# Tuning a minibinder against dynein light chain

The target is dynein light chain from Hymenolepis diminuta.

Target sequence: MFRYSRSQQQEQTFSPEERLEVLSTKMSRNMEQDALDVASRALQRSREPREIAQYIKKEFDEKYEPNWHCIVGNHFGSYVTHIENNFIYFSQGRTAILLFKTS

Starting binder: QIEILVRKVAGLTEEELKKYDVNYGFTVDDKDNTKYALELVDKEKGTSTLYIATSEGKVLEVLKQ

Structure prediction before any mutation:
Amino acid sequence: MFRYSRSQQQEQTFSPEERLEVLSTKMSRNMEQDALDVASRALQRSREPREIAQYIKKEFDEKYEPNWHCIVGNHFGSYVTHIENNFIYFSQGRTAILLFKTS
Amino acid sequence: QIEILVRKVAGLTEEELKKYDVNYGFTVDDKDNTKYALELVDKEKGTSTLYIATSEGKVLEVLKQ
Repeated sequence: MFRYSRSQQQEQTFSPEERLEVLSTKMSRNMEQDALDVASRALQRSREPREIAQYIKKEFDEKYEPNWHCIVGNHFGSYVTHIENNFIYFSQGRTAILLFKTS
Repeated sequence: QIEILVRKVAGLTEEELKKYDVNYGFTVDDKDNTKYALELVDKEKGTSTLYIATSEGKVLEVLKQ
């Protein structure tokens, strides 16, 4: 019995330093999982912060209706405490991603 | 260069800016134009303001804590 961990390798597709970590969120579990999936695809496609932000925003605007904002950069801890509606704040290494809806 | 943008966006002198820690990131608007997200954290009070701005320093949105 060997090689039955391939389906679990999707959880291990990313190295530890590439693993997305949710730091704070206020959204449904389904939406949270969608955000992680979309971010994972964005990070696989590009390492350019602008392109990552664009990809995630467009995917969420399309699936969950406008207006979503996605910010990619370094730490945003203080801003996150201001967000009252659907948001997720997560990171991969030193890259922080904030996705939130306005209106 | 990012300092110049931050000072213009926040309306701060060079001396006043020293009271803040600055974090920044990138975002895009609905027309795919790149914008800056600039977070200024008051070192003494710990309060913060997030600006969404153009590269020219036009403020599009201000969020305060």

Every structure and outcome here is a computed prediction, not a lab measurement.

## Around the target's H75–Y79 stretch

The first candidate makes the binder replacements E39→D and Q65→T. In the starting design, our initial reference, E39 lies against target F76 and hydrogen-bonds to the target backbone at S78 and Y79, while Q65 grazes target S78, T81 and H82. Should the binder carry both, its predicted affinity holds steady. D39 keeps target F76 but loses the hydrogen bonds, perhaps offset by T65 meeting target Y79.

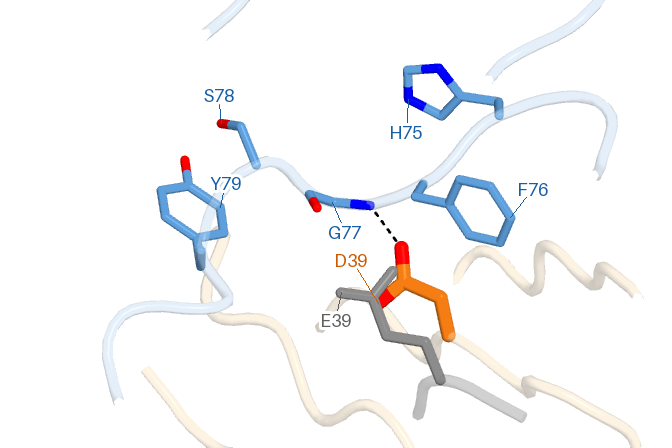
E39→D beside target F76, S78 and Y79, with the old side chain gray, the new one orange and target residues blue. Each close-up shows one of several predicted models, with close polar atoms joined by dashes; the text follows the consensus of the predictions, so the two can differ.

Next come N23→D and E39→Q, where N23 hydrogen-bonds to the backbone of target H75. This variant shows no predicted gain or loss. D23 rests on target H75, and Q39 keeps the bond to target Y79, so position 39 may not need a charge.

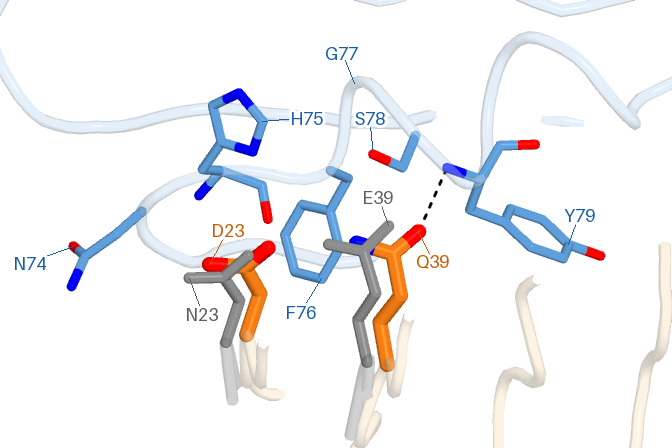
N23→D and E39→Q along target N74–Y79.

The same hydrogen-bonding pair now takes N23→L and E39→R. After these replacements, the binder is expected to bind more loosely. No reliable pose emerges, so lost hydrogen bonds and the reversed charge are only possible causes.

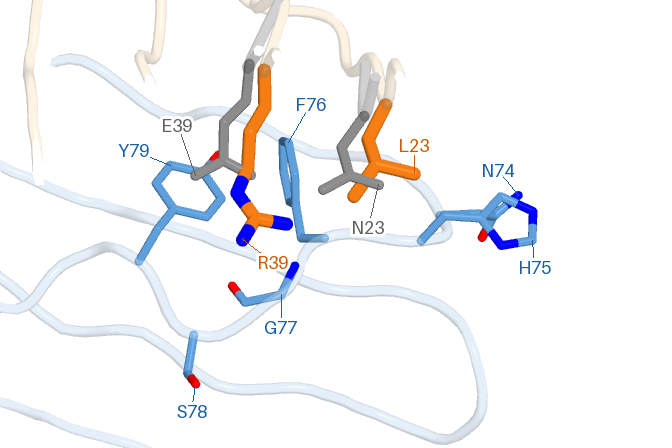
N23→L and E39→R along target N74–Y79.

D32→E lengthens a residue that hydrogen-bonds to target Q54 and forms a salt bridge with target K58, while L50→H alters a contact with target Y79. With the binder so modified, its computed affinity falls. Its placement is uncertain, and neither replacement can be singled out.

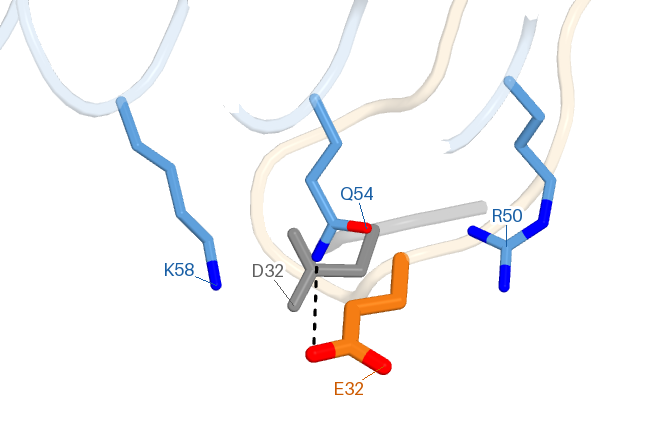
D32→E near target R50, Q54 and K58.

N23→M revisits the partner of target H75, and L63→Y changes a leucine resting on target Y79. Should the binder carry these, its affinity is predicted to stay level. M23 meets target F76 and G77, Y63 sits on target F100, and binder E39 picks up target Y79, apparently an even trade.

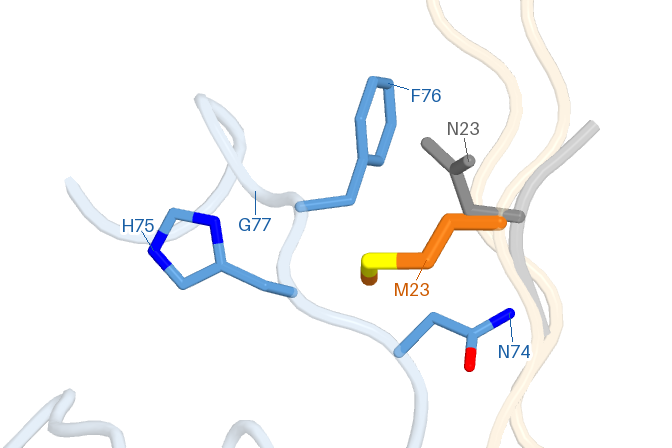
N23→M beside target N74–G77.

## The paired strand and the neighboring sheet

Y24→H comes with A37→W. Y24 only skims target G73, N74 and F76, whereas A37 sits against target I71. This variant is one to drop, with far weaker predicted binding. There is no dependable pose, but tryptophan plausibly overfills a space suited to a methyl group.

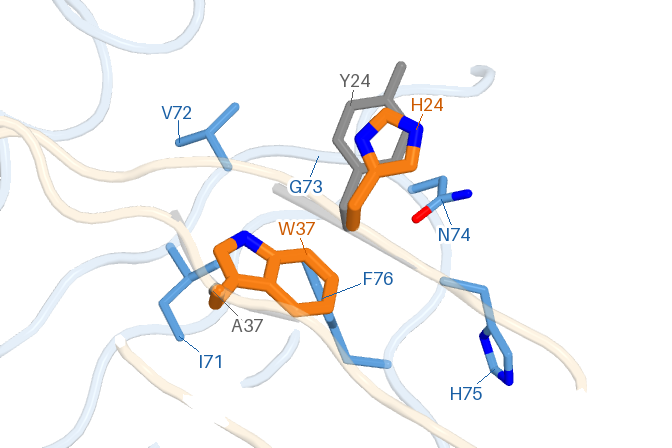
Y24→H and A37→W laid onto the reference pose, near target I71–F76.

Now take F26→W and E61→F. F26 leans on target P49 and pairs backbone to backbone with target V72, while E61 brushes target T102. After both replacements, the binder is expected to bind as before. W26 keeps its contacts and adds target G73, binder V28 reaches target R50, and F61 finds no stable partner. Extra aromatic bulk seems to buy little.

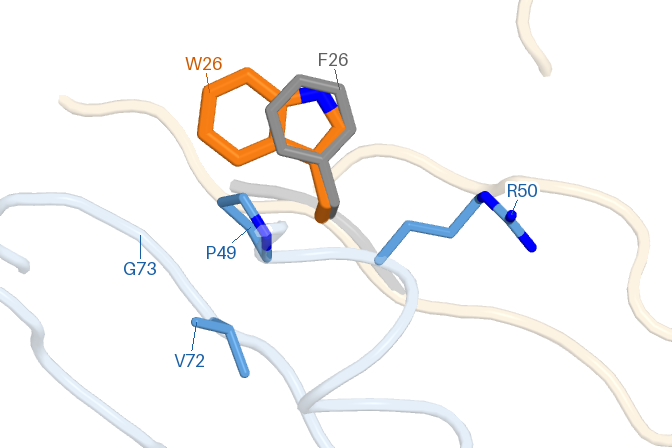
F26→W with target P49, R50, V72 and G73.

G25→R adds a side chain where glycine lightly meets target I71–G73 and F76, and L50→N swaps the leucine on target Y79. Thus modified, the binder suffers a large fall in predicted affinity. With no trustworthy pose, we can only infer that arginine crowds the strand pairing, asparagine spoils a hydrophobic contact, or both.

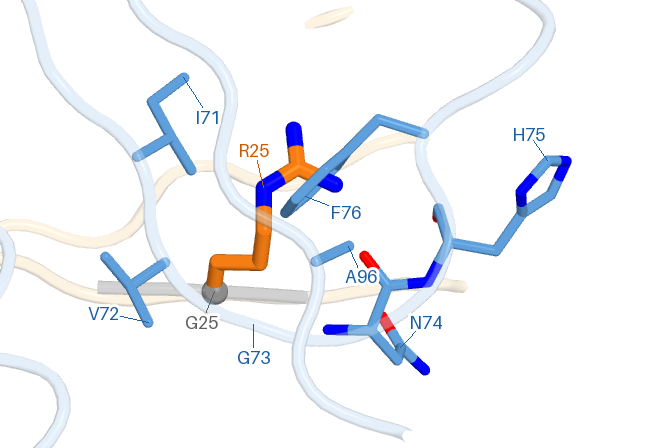
G25→R laid onto the reference pose, near target I71–F76 and A96.

V41→I enlarges a residue just touching target S78, while L50→A trims the one on target Y79. Should the binder carry both, its modelled affinity holds. Those contacts persist and binder V28 gains target R50, suggesting that position 50 can do without leucine's full length.

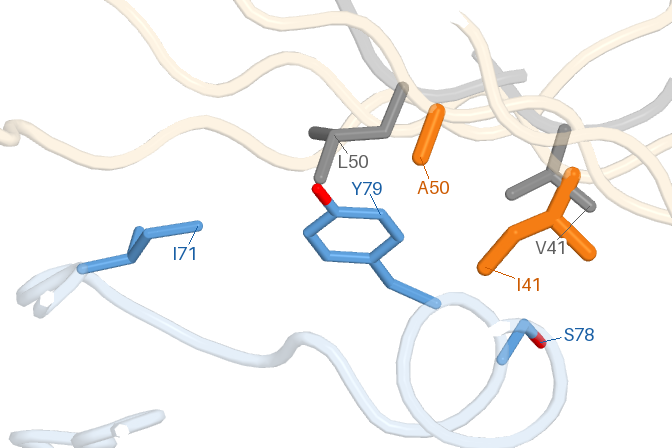
L50→A and V41→I near target I71, S78 and Y79.

Y24→N and F26→Y change the residues beside target G73 and P49, respectively. The variant brings neither gain nor loss in predicted binding. N24 remains marginal, and Y26 adds target R50 while retaining the backbone pairing, which may matter more than the choice of ring.

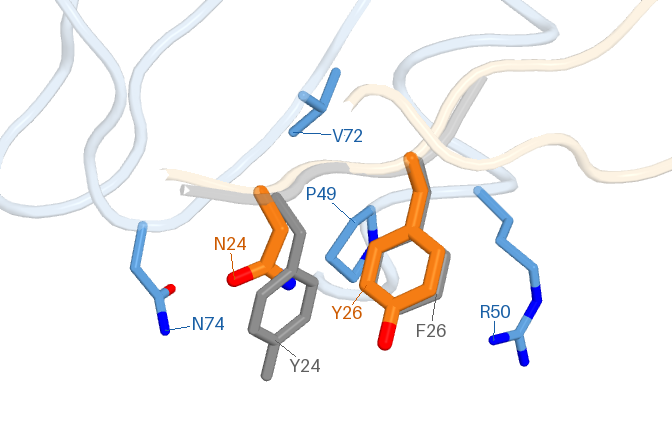
F26→Y and Y24→N with target P49, R50, V72 and N74.

S48→A and Q65→Y alter two residues that graze the target around S78. After these replacements, predicted binding is much the same. Y65 settles on target Y79 and H82, but A48 has no lasting contact and binder E39 loses target F76, so the changes may cancel.

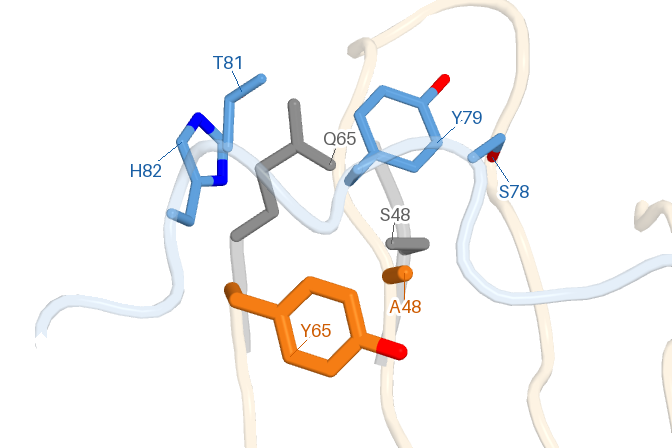
Q65→Y and S48→A near target S78, Y79, T81 and H82.

D29→T changes a residue glancing off target K57, and A37→R replaces the alanine on target I71. With this modification, computed affinity falls steeply, and the binder cannot be placed with confidence. As with tryptophan, crowding at 37 is the suspect, although neither candidate isolates it.

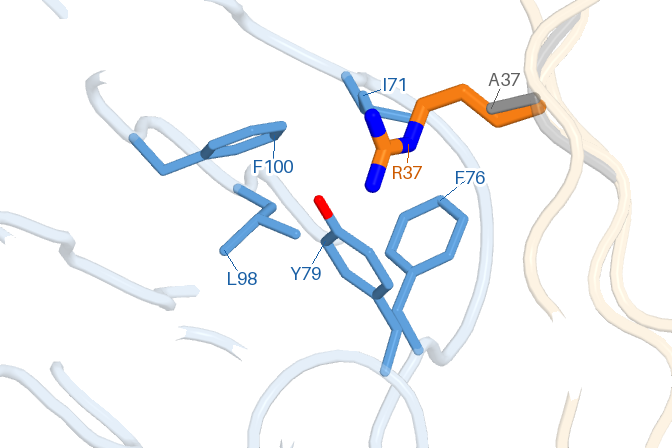
A37→R laid onto the reference pose, among target I71, F76, Y79, L98 and F100.

S48→A returns with L50→V, both at positions facing target Y79. Should the binder carry them, its expected affinity stays put. V50 still meets target Y79 and A48 skims target S78, consistent with position 50 accepting various aliphatic side chains.

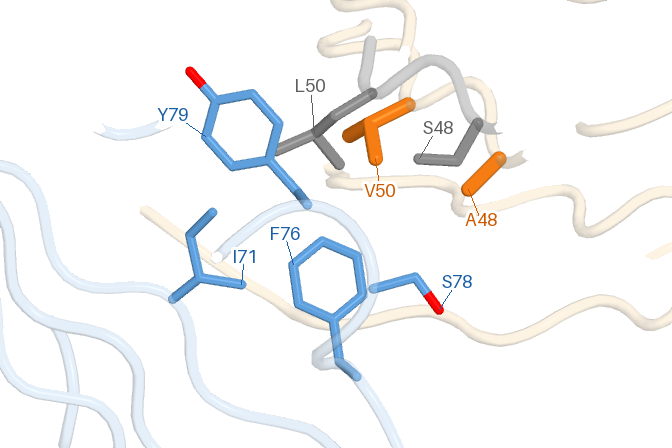
L50→V and S48→A near target I71, F76, S78 and Y79.

F26→I replaces the ring on target P49, and E61→L replaces the acid at the edge of target T102. This variant is a keeper, predicted to bind far better, and becomes the reference. I26 contacts target P49 and R50 and preserves the pairing with target V72. L61 only grazes target H69, and binder T34 loses its packing against target R50. The β-branched isoleucine may favor the strand shape, and leucine may shed an unhelpful charge, but the contacts don't explain so large a gain.

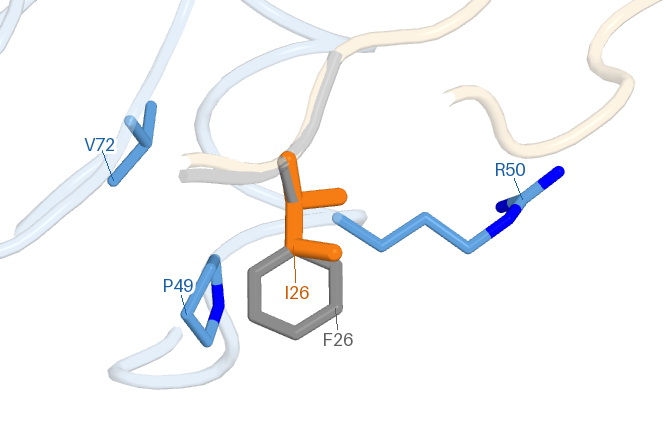
F26→I with target P49, R50 and V72.

On this new reference, I26→F restores the ring beside target P49, and E39→R replaces a glutamate now bonded to the backbone of target G77. After both, the binder is predicted to bind far more loosely, with no reliable pose. This doesn't prove that I26 is responsible for the earlier gain, because R39 also appears in another weakened candidate.

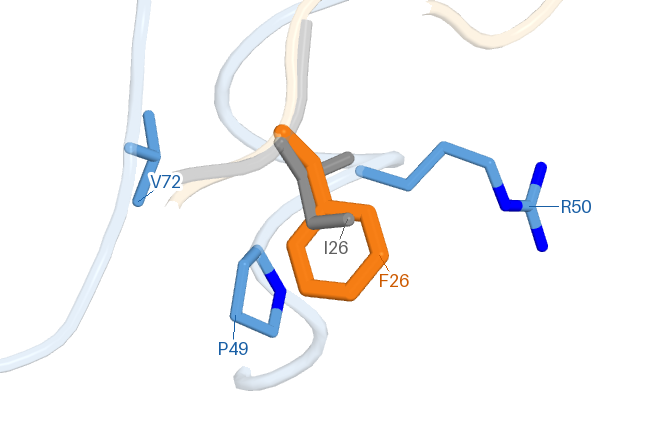
I26→F with target P49, R50 and V72.

A37→L enlarges the contact with target I71, and S48→D puts an acid where serine brushes target Y79. So modified, the binder loses predicted affinity. L37 scarcely meets target I71, D48 has no steady partner, and packing is lost at target Q54, F100 and H82. Perhaps even leucine at 37 props the surfaces apart, though the acid could contribute.

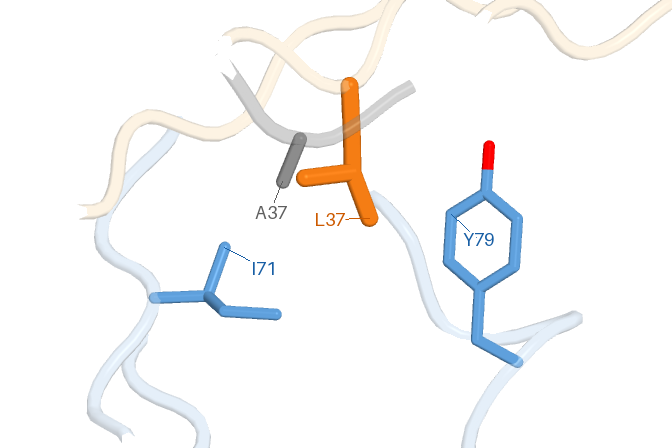
A37→L near target I71 and Y79.

## The target's helix and the interface rim

V28→L lengthens a residue lying on target R50 and Q54, while V41→I changes one with no stable contact in this reference. Should the binder carry both, its predicted affinity drops. L28 adds target A53 and I41 stays clear, so extra contact is no guarantee of improvement. Valine's compact shape may suit this strand better.

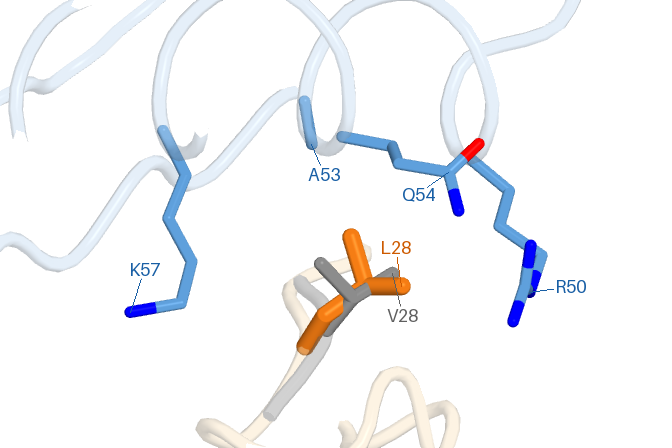
V28→L against target R50, A53, Q54 and K57.

D30→N comes with T54→D. D30 forms a salt bridge with target K57 but sits near the like-charged target D61, while T54 has no steady target contact. This variant is a keeper, with better predicted binding, and is the new reference. N30 hydrogen-bonds to target K57 and N67, and D54 stays off the interface. The neutral amide probably relieves repulsion while retaining polar contacts, though it isn't tested alone.

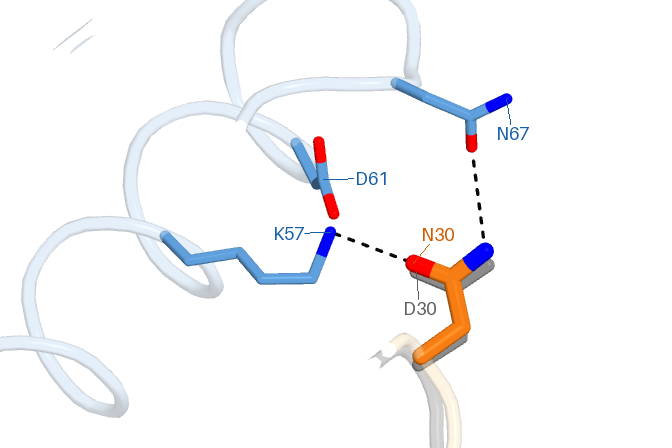
D30→N with target K57, D61 and N67.

D21→E changes a residue without a stable target partner, and Y24→N one that skims target G73 and F76. After these replacements, the binder is expected to bind tighter, and both are carried forward. E21 remains unengaged, and N24 only brushes target G73, N74 and F76. The contacts offer no clear explanation, and Y24→N makes no difference in its earlier pairing with F26→Y.

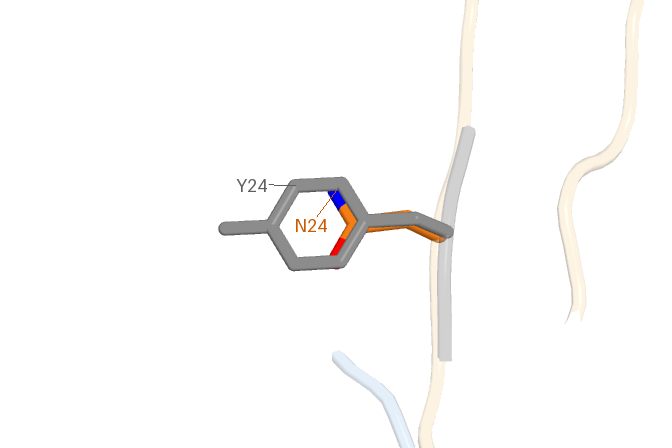
Y24→N, with no target residue close enough to draw.

## The whole interface

That candidate is the best overall. It carries D21→E, Y24→N, F26→I, D30→N, T54→D and E61→L, and is predicted to bind far better than the start, with a confidently modelled interface.

Final binder: QIEILVRKVAGLTEEELKKYEVNNGITVDNKDNTKYALELVDKEKGTSTLYIADSEGKVLLVLKQ

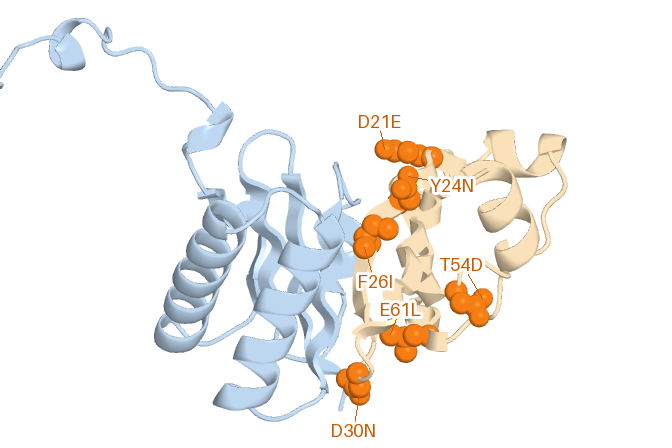
The final complex, with the target pale blue, the binder pale orange and side chains that differ from the start as orange spheres.

The predictions favor a binder strand that hydrogen-bonds to the target backbone at V72 and C70, through I26 and T27. Compact, β-branched hydrophobic residues at binder 26 and 28 appear to suit the target helix at P49, R50 and Q54. Nearby, polar groups are favored: a neutral amide at 30 for target K57 and N67, aspartate at 32 for target Q54 and K58, and threonine at 34 for target R50.

Across the binder's sheet, leucines at 50, 61 and 63 cover a largely hydrophobic patch including target I71, V80, I83 and F100. Binder N23 and E39 meet the target's H75–G77 loop and Q65 meets target Y79 and H82, and all three tolerate some variety.

The predictions argue for keeping binder G25 and A37 small, and against arginine at 39, polar residues at 50 and leucine at 28. Since every candidate pairs two replacements, each of these preferences remains an inference.